# Substitutions in an antibody Fv against a bacterial thioredoxin family protein

## The starting design and how it sat

The starting design was an antibody Fv modelled against a bacterial thioredoxin family protein, or possibly one domain of it. All structures were computed, and each effect on binding was judged from a model's assessment of the interface, with nothing measured.

Target sequence: MVKIEVLGTGCKKCEALTEAAKTAVESLGLDGQIEKITAISEITKRGVMLTPALAVNGAVVVQGKVPDVDDLCALIKKASEK

Starting design: VH: QVQLVQSGAELKKPGASVKLSCKASGYTFTDSFMSWVKQATGQGLEWIGEIAVGINKVYYNEKFKGRATLTADKSTSTAYMELRSLRSEDSAVYFCARDSSLGGLDIWGTGTTVTVSS VL: DIQMTQSPSSLSASVGDRVTITCKASDHIFDHLAWYQQKPGQAPRLLISGGSTLQTGVPSRFSGSGTGKDYTLTISSLQPEDFATYYCQQEYSSSDTFGGGTKVEIK

The two are predicted to dock like this:
Amino acid sequence: MVKIEVLGTGCKKCEALTEAAKTAVESLGLDGQIEKITAISEITKRGVMLTPALAVNGAVVVQGKVPDVDDLCALIKKASEK
Amino acid sequence: QVQLVQSGAELKKPGASVKLSCKASGYTFTDSFMSWVKQATGQGLEWIGEIAVGINKVYYNEKFKGRATLTADKSTSTAYMELRSLRSEDSAVYFCARDSSLGGLDIWGTGTTVTVSS
Amino acid sequence: DIQMTQSPSSLSASVGDRVTITCKASDHIFDHLAWYQQKPGQAPRLLISGGSTLQTGVPSRFSGSGTGKDYTLTISSLQPEDFATYYCQQEYSSSDTFGGGTKVEIK
Repeated sequence: MVKIEVLGTGCKKCEALTEAAKTAVESLGLDGQIEKITAISEITKRGVMLTPALAVNGAVVVQGKVPDVDDLCALIKKASEK
Repeated sequence: QVQLVQSGAELKKPGASVKLSCKASGYTFTDSFMSWVKQATGQGLEWIGEIAVGINKVYYNEKFKGRATLTADKSTSTAYMELRSLRSEDSAVYFCARDSSLGGLDIWGTGTTVTVSS
Repeated sequence: DIQMTQSPSSLSASVGDRVTITCKASDHIFDHLAWYQQKPGQAPRLLISGGSTLQTGVPSRFSGSGTGKDYTLTISSLQPEDFATYYCQQEYSSSDTFGGGTKVEIK
């Protein structure tokens, strides 16, 4: 099971990244769970300086952008293979 | 350098449509949102909408919903705004602007003037 | 939609004055607020993002403050080149709303 975390305060761009992550996980056929992390202390603890951010199994792979879904798939697939 | 290059001025009759373009260069087009902003002569800024280019999701100001269509072509790094059923109140300068995740519209085009007259 | 009430709509000040411009949101925007400067015939220029983050190349006499619903742009010592119209914008909700603008005229 792949742990996906979307980090941000719940703004429009955070919701867009969450939607993109759901699409990417479904497209990859992964058994994954998407969790939203909205508490600023938890965001900072993960070393995130730019929101929205996305982490895969604890590793931040996207920060400060909402990339193309195909690019996000590649990032998630690579990170999940660890 | 980051640039947004907008299409040239448009003269239209009431009832027509216009499709404005905004070509981006110097950054990854799909990483950012693109906003469109209207400014009639001597008036303030009015947000029309924006497109999350990476996921092709559009957000509209309710005032323009149903008349405006925002699109993007990833292969040419070009955003478009189409406005239908033009009327004299649509005469304005229309800006495209990059909406970065750091917040704010940090890069603006120089604007496209649309004039709607009989 | 979150409405932005910007005040004053215009002001006149002398070079060297401290100028403040306020924006009040109709609901909390969690520091998702930007300030712009626009000179006649030009596109707006981003001055401040996130309520208080000064953009590169913007003079340090500009500052932003506030939280929740109430935000302020301050020009600590007005210069002749600061004649312009200033706008706030919230970016929290799905509809990004601008304030009505403040025209700053130099006496």

The prefixes H: and L: mark the antibody's heavy and light chains, and residues without a prefix belong to the target. Numbering is sequential along each chain.

Charge pairs were spread across the interface. On one target helix, Lys12 formed salt bridges with H:Glu50 and L:Asp96, Lys13 with H:Asp99, and Glu19 with H:Lys57. On a neighbouring loop, Lys65 paired with H:Asp31, and Asp68 with the framework residue H:Lys74.

Between these pairs, H:Phe33 lay against Lys13 and Val66, and H:Ile55 covered Ala16, Ala20 and Val69. H:Leu102 met Leu50, while L:His32 and L:Tyr92 rested against Cys11.

Each trial applied several substitutions to the parent sequence, meaning the best design so far. They were carried forward only if predicted binding improved.

## Trial 1: H:Tyr59 to Asp, L:His32 to Gly, L:Ser94 to Pro

H:Tyr59 had lain against Lys12 and L:His32 against Cys11, while L:Ser94 made a backbone hydrogen bond to Lys12. The predicted affinity of the variant trailed far behind that of the parent sequence.

The model could not place it reliably. Removing both rings probably cost packing, and proline may have distorted the backbone beside Lys12.

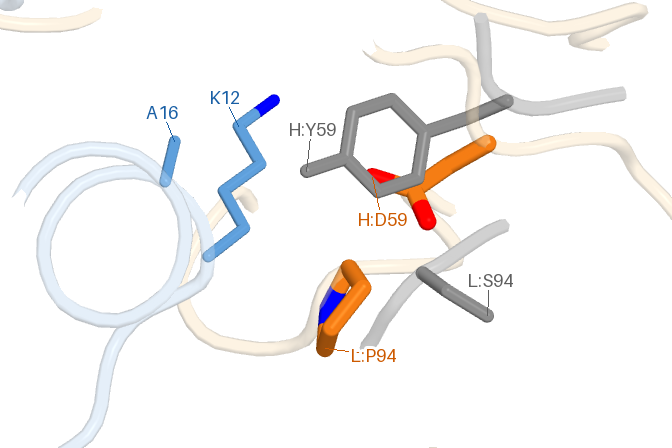
L:Ser94 to Pro and H:Tyr59 to Asp, with old side chains in gray, new ones in orange, and target Lys12 and Ala16 in blue. The close-ups each come from a single predicted structure, whose polar contacts are dashed; some don't hold up in repeat predictions, and the text doesn't count them.

## Trial 2: H:Asp31 to Thr, H:Gly54 to Arg, L:Ser94 to Glu

H:Asp31 had paired with Lys65, H:Gly54 had grazed the stretch from Val66 to Val69, and L:Ser94 had hydrogen-bonded to Lys12. The expected effect on affinity was detrimental.

No dependable binding geometry emerged. Threonine lacks the charge for a salt bridge, and arginine may have been crowded where glycine had fitted.

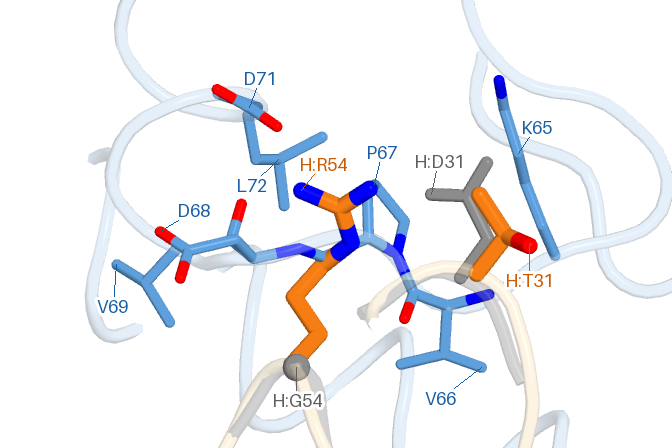
H:Gly54 to Arg and H:Asp31 to Thr, overlaid on the parent's pose near target Lys65 through Val69.

## Trial 3: H:Gly54 to His, H:Ser101 to Asn, L:Ser93 to Thr

H:Gly54 had skirted Val66 through Val69, H:Ser101 had hydrogen-bonded to the Gly64 backbone, and L:Ser93 had brushed Lys12. Modelled engagement of the target waned sharply.

The new contacts were uncertain. Each substitution enlarged a small residue close to the target, so crowding was a plausible cause.

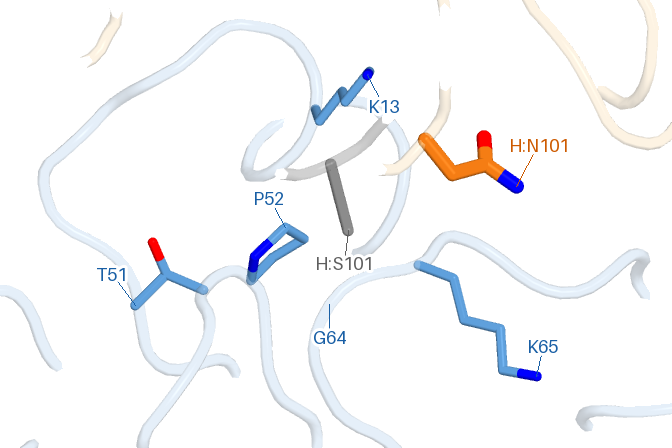
H:Ser101 to Asn near target Lys13, Pro52 and Gly64.

## Trial 4: H:Tyr59 to Asp, H:Asp99 to Asn, H:Ser101 to Arg

H:Tyr59 had supported Lys12, H:Asp99 had paired with Lys13, and H:Ser101 had bonded to Gly64. Against the target, the variant was predicted to perform far worse than the parent sequence.

It found no settled orientation. Losing an acid and gaining arginine made CDR-H3 more positive, which probably suited this lysine-rich surface poorly.

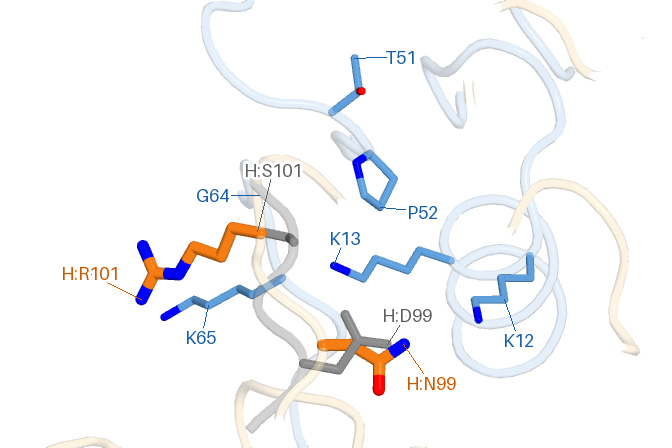
H:Ser101 to Arg and H:Asp99 to Asn near target Lys12, Lys13, Gly64 and Lys65.

## Trial 5: H:Gly103 to Ser, L:Phe30 to His

Neither original residue had touched the target consistently. Our model estimated that the pair boosted binding, and both entered the parent sequence.

H:Ser103 only brushed Lys13, and L:His30 made no lasting contact. The contacts did not explain the gain, although replacing glycine may have steadied CDR-H3.

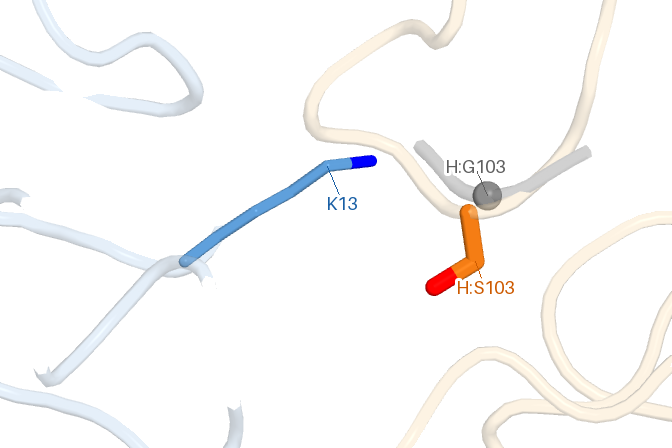
H:Gly103 to Ser beside target Lys13.

## Trial 6: H:Thr30 to Ser, H:Ser101 to Ala, H:Leu102 to Pro

H:Thr30 had grazed Val66 through Asp68, H:Ser101 had bonded to the Gly64 backbone, and H:Leu102 had rested on Leu50. The model indicated a stronger interface, and all three substitutions were kept.

H:Ser30 retained the light contacts, and H:Ala101 sat against Gly64 without the hydrogen bond. H:Pro102 skimmed Lys13, Leu50 and Thr51, while H:Phe33 gained packing against Ala16. Proline restricts backbone motion, so a better-organized loop may have outweighed the lost contacts.

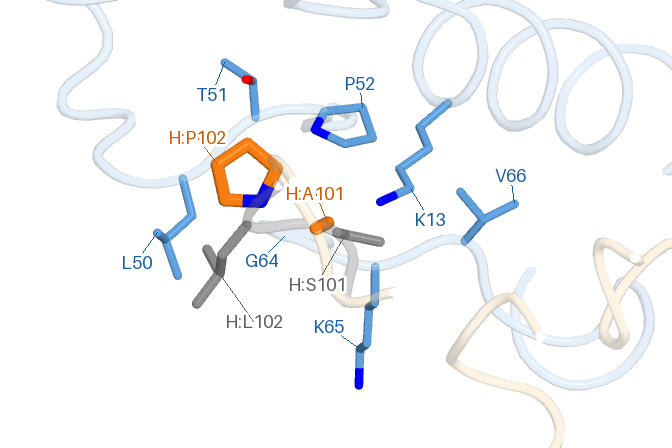
H:Ser101 to Ala and H:Leu102 to Pro near target Lys13, Leu50, Thr51 and Gly64.

## Trial 7: H:Tyr59 to Asp, H:Ser100 to Asn, H:Pro102 to Ala

H:Tyr59 had lain against Lys12, H:Ser100 had made a backbone hydrogen bond to Lys13, and H:Pro102 had skimmed Lys13, Leu50 and Thr51. The computed affinity fell far below that of the parent sequence.

H:Asp59 lost steady contact and H:Asn100 only grazed Lys13, although H:Ala102 settled against Leu50. The salt bridge to Glu19, the packing at Gly64 and a backbone bond between H:Asp31 and Val66 all disappeared. Such scattered losses suggested that the antibody had shifted on the target.

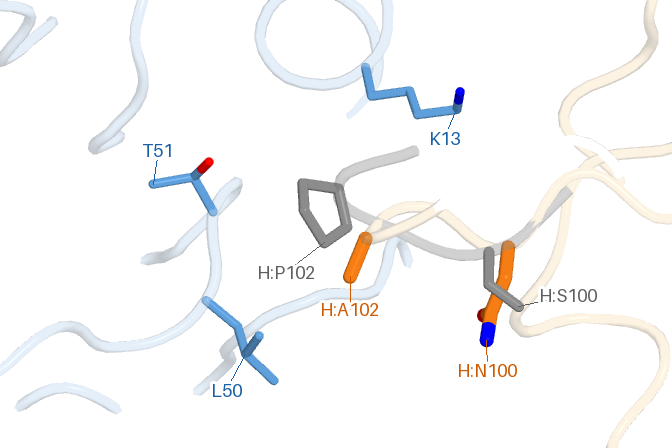
H:Pro102 to Ala and H:Ser100 to Asn near target Lys13, Leu50 and Thr51.

## Trial 8: H:Phe33 to Lys, L:Tyr92 to Phe

H:Phe33 had nestled among Lys12, Lys13, Ala16 and Val66. L:Tyr92 had touched Cys11 and hydrogen-bonded to the backbones of Thr9 and Lys12. The predicted effect on affinity was strongly detrimental.

No reliable complex was obtained. The new lysine probably faced repulsion from the target's lysines, and phenylalanine lacked the hydroxyl that had likely bonded to Thr9.

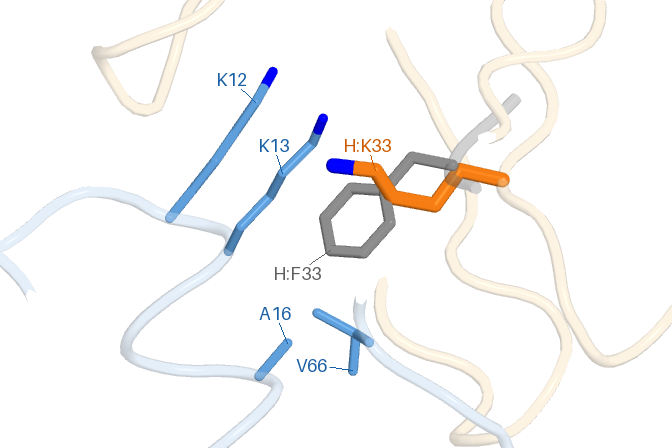
H:Phe33 to Lys among target Lys12, Lys13, Ala16 and Val66.

## Trial 9: H:Phe33 to Trp, H:Gly54 to Ser, L:Ser95 to Thr

H:Phe33 had contacted Lys12, Lys13, Ala16 and Val66, H:Gly54 had skirted Val66 through Val69, and L:Ser95 had no regular partner. Predicted engagement persisted essentially unchanged, so the parent sequence stayed.

H:Trp33 kept the helix contacts but lost Val66, while H:Ser54 bonded to the Val66 backbone and leaned on Pro67. H:Ile55 traded Ala16 for Val66, and H:Asp99 gained a backbone hydrogen bond to Lys13. H:Asp31 lost its Lys65 packing and Val66 bond, so gains and losses apparently balanced.

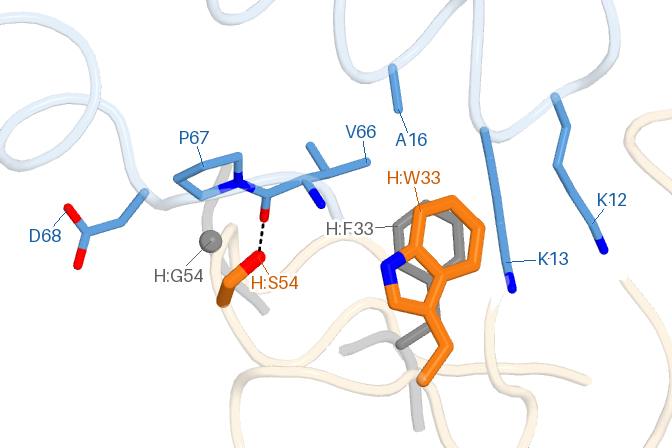
H:Phe33 to Trp and H:Gly54 to Ser near target Lys13, Ala16, Val66 and Pro67.

## Trial 10: H:Ser30 to Phe, H:Asp31 to Trp, H:Lys57 to Asp

H:Ser30 had brushed Val66 through Asp68, and H:Lys57 had paired with Glu19. H:Asp31 had engaged Lys65 and the Val66 backbone, while lying near the like-charged Asp71. In the model, the variant performed far worse against the target than the parent sequence.

Its placement was unresolved. Likely causes included the lost salt bridges, an acid facing Glu19, and bulky rings beside the target loop.

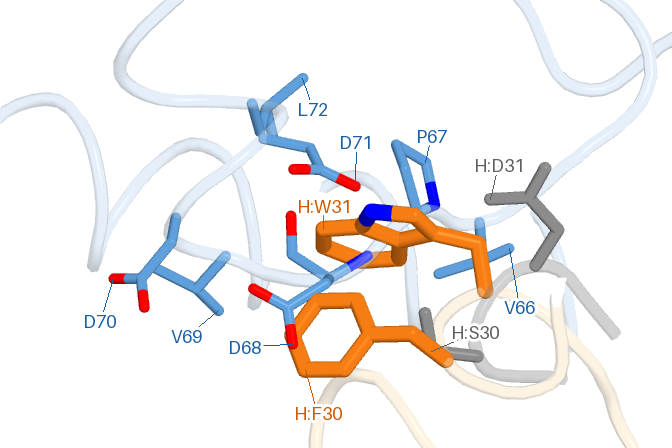
H:Asp31 to Trp and H:Ser30 to Phe, overlaid on the parent's pose near target Val66 through Leu72.

## Trial 11: H:Tyr59 to His, L:His32 to Gln, L:Ser94 to Ala

H:Tyr59 and L:Ser94 had contacted Lys12, and L:His32 had rested on Cys11. Our model estimated that these substitutions greatly diminished binding.

No trustworthy contacts could be read. These were milder changes at the positions altered in trial 1, which suggested that the fit around Cys11 and Lys12 was exacting.

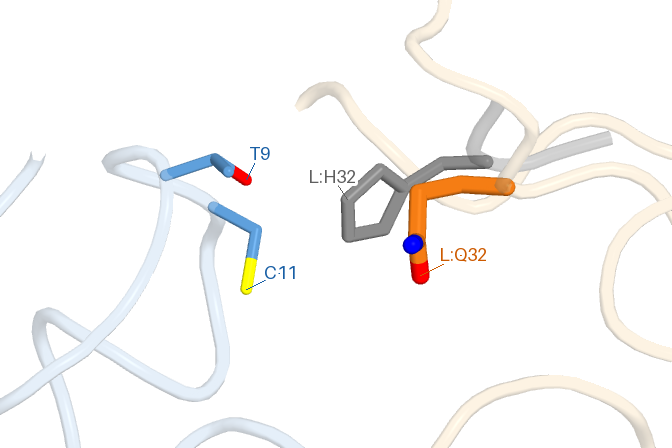
L:His32 to Gln beside target Thr9 and Cys11.

## Trial 12: H:Phe33 to Ser, H:Ser100 to Glu

H:Phe33 had spanned the Lys12 helix and Val66, and H:Ser100 had made a backbone hydrogen bond to Lys13. The model indicated a much weaker interface.

The variant could not be positioned with confidence. Serine probably left a gap where the ring had been, and any attraction between glutamate and the lysines seemed insufficient to compensate.

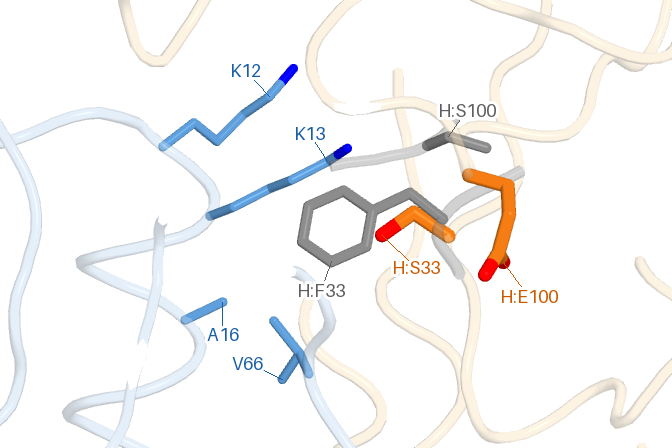
H:Phe33 to Ser and H:Ser100 to Glu near target Lys12, Lys13, Ala16 and Val66.

## Trial 13: H:Gly54 to Pro, H:Ile55 to Val, H:Ser103 to Asn

H:Gly54 had grazed Val66 through Val69, H:Ile55 had covered Ala16 and Ala20, and H:Ser103 had brushed Lys13. The expected affinity lagged far behind that of the parent sequence.

H:Pro54 met Val66, the shorter H:Val55 kept only Ala20, and H:Asn103 had no stable contact. H:Asp31 switched its hydrogen bond from Val66 to the Asp68 backbone. In CDR-H3, H:Ser100 lost its Lys13 bond, H:Ala101 moved from Gly64 to Lys13, and H:Pro102 reached Gly64. A reshaped CDR-H2 may have unsettled its neighbouring loops.

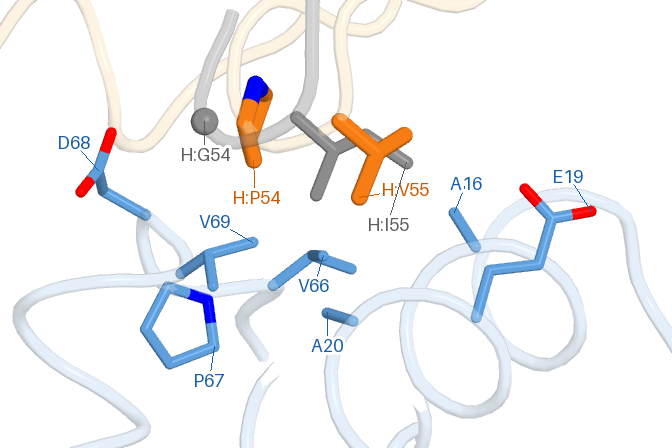
H:Ile55 to Val and H:Gly54 to Pro near target Ala16, Ala20 and Val66.

## Trial 14: H:Asp31 to Ser, H:Ser103 to Thr

H:Asp31 had held Lys65 and the Val66 backbone, while H:Ser103 had lightly touched Lys13. The computed effect on affinity was detrimental.

H:Ser31 merely skimmed Lys65 through Pro67, and H:Thr103 made no consistent contact. H:Phe33 also lost Ala16, and L:Ser94 lost its Lys12 bond. The missing salt bridge may have mattered more than any relief from repulsion by Asp71.

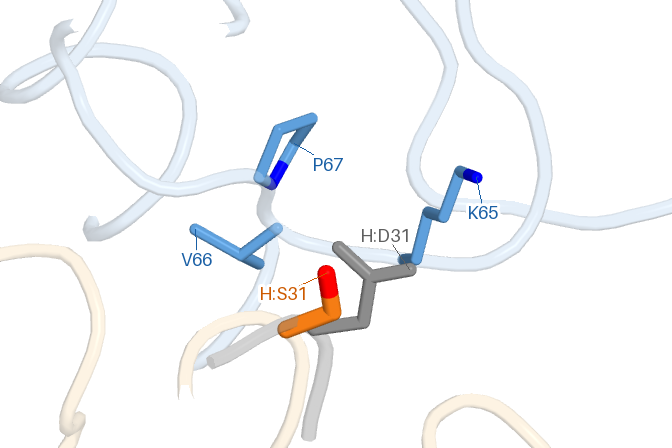
H:Asp31 to Ser beside target Lys65, Val66 and Pro67.

## Trial 15: H:Gly54 to Tyr, H:Ile55 to Phe, L:Ser94 to Met

H:Gly54 had lain near Val66 through Val69, H:Ile55 had covered Ala16 and Ala20, and L:Ser94 had bonded to Lys12. Predicted engagement of the target dropped steeply.

The model offered no convincing arrangement. Adjacent aromatic rings were probably too bulky for the space that CDR-H2 occupied, despite its nonpolar lining.

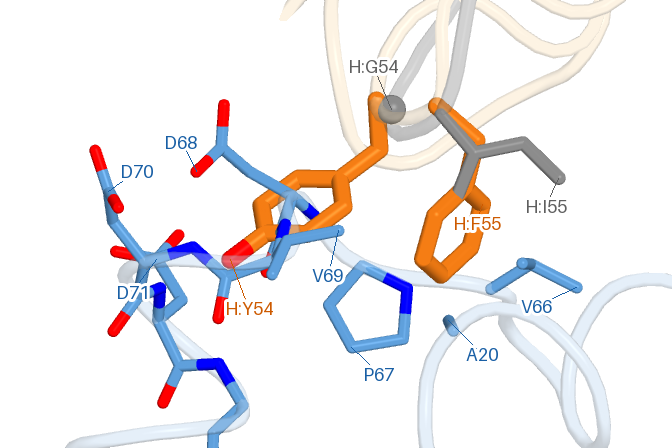
H:Ile55 to Phe and H:Gly54 to Tyr, overlaid on the parent's pose near target Ala20 and Val66 through Leu72.

## Trial 16: H:Val53 to Pro, L:Glu91 to Asp, L:Ser94 to Glu

H:Val53 had no regular target partner, L:Glu91 had formed a salt bridge with Lys13, and L:Ser94 had bonded to Lys12. Against the target, the variant was predicted to perform better than the parent sequence, and it became the new parent.

H:Pro53 still made no steady contact, L:Asp91 only grazed Lys12 and Lys13, and L:Glu94 only grazed Lys12. The backbone bonds from H:Asp31 to Val66 and from H:Ser100 to Lys13 were lost.

The gains lay elsewhere: H:Ser30 hydrogen-bonded to Asp68, H:Gly54 bonded backbone to backbone with Val69, and H:Ile55 reached Val66. Proline may have held CDR-H2 in a favorable shape, though its contribution was not isolated.

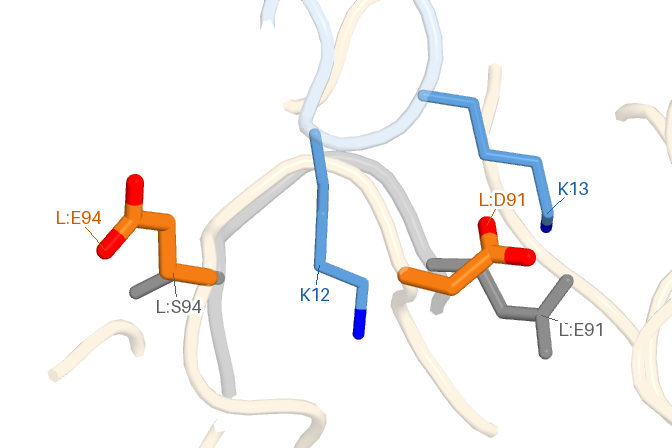
L:Glu91 to Asp and L:Ser94 to Glu beside target Lys12 and Lys13.

## Trial 17: H:Asp31 to Ala, H:Ile55 to Leu, L:Glu94 to Leu

H:Asp31 had paired with Lys65, H:Ile55 had covered Ala16, Val66 and Val69, and L:Glu94 had brushed Lys12. Our model estimated that these substitutions diminished binding.

H:Ala31 only grazed Val66, H:Leu55 exchanged Val69 for Asp68, and H:Lys74 lost its salt bridge to Asp68. L:Leu94 gained packing against Lys12, apparently too little to offset the lost charge pairs.

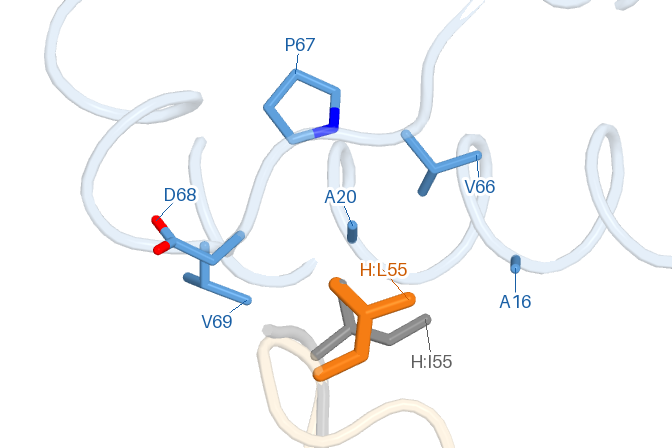
H:Ile55 to Leu near target Ala16, Val66, Asp68 and Val69.

## Trial 18: H:Phe33 to Glu, H:Ile55 to Asn

Both original residues had touched Ala16 and Val66, with H:Phe33 also reaching Lys13 and H:Ile55 reaching Val69. The model indicated a greatly weakened interface.

The bound geometry remained uncertain. Polar side chains are costly to bury without partners, and these probably matched the nonpolar patch poorly.

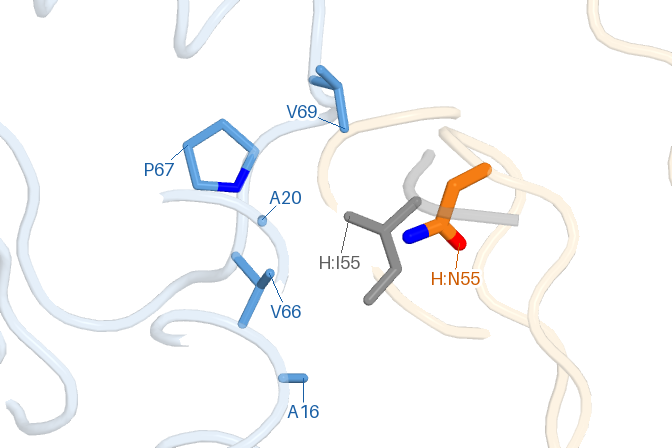
H:Ile55 to Asn near target Ala16, Ala20, Val66 and Val69.

## The final design

The best design came from trial 16, and its predicted binding was far better than that of the start, with a confidently modelled interface. It combined the substitutions of trials 5, 6 and 16, giving H:Ser30, H:Pro53, H:Ala101, H:Pro102, H:Ser103, L:His30, L:Asp91 and L:Glu94.

Final design: VH: QVQLVQSGAELKKPGASVKLSCKASGYTFSDSFMSWVKQATGQGLEWIGEIAPGINKVYYNEKFKGRATLTADKSTSTAYMELRSLRSEDSAVYFCARDSAPSGLDIWGTGTTVTVSS VL: DIQMTQSPSSLSASVGDRVTITCKASDHIHDHLAWYQQKPGQAPRLLISGGSTLQTGVPSRFSGSGTGKDYTLTISSLQPEDFATYYCQQDYSESDTFGGGTKVEIK

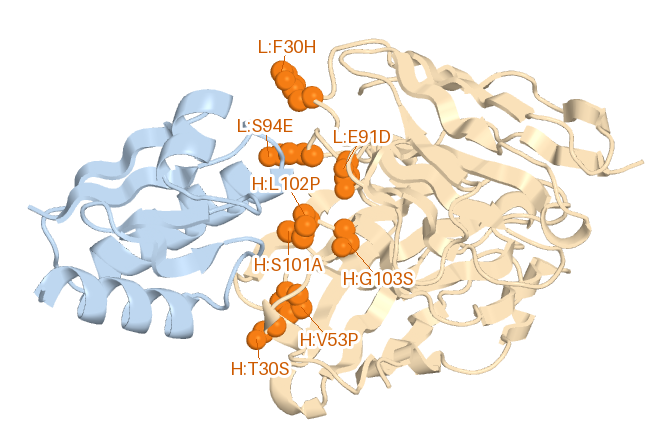
The whole final complex, with the target in pale blue, the antibody in pale orange, and side chains that differ from the start as orange spheres.

## What this target wants from a binder

Because substitutions always came in groups, preferences at single positions remain inferences. The predictions favored a nonpolar centre over Ala16, Val66 and Val69, supplied by an aromatic ring at H:33 and isoleucine at H:55. They also favored keeping H:Tyr59 against Lys12, and L:His32 and L:Tyr92 against Thr9 and Cys11.

Around that centre, the favored design matched the target's charges. H:Glu50 and L:Asp96 faced Lys12, H:Asp99 faced Lys13, and H:Asp31 faced Lys65, while H:Lys57 and H:Lys74 met Glu19 and Asp68.

Predicted gains came with modest changes beside these anchors, including small residues at H:30, H:101 and H:103 and prolines at H:53 and H:102. The predictions disfavored variants that made the centre polar, removed the acid at H:31, replaced H:Tyr59, made CDR-H3 more positive, or put residues larger than serine at H:54.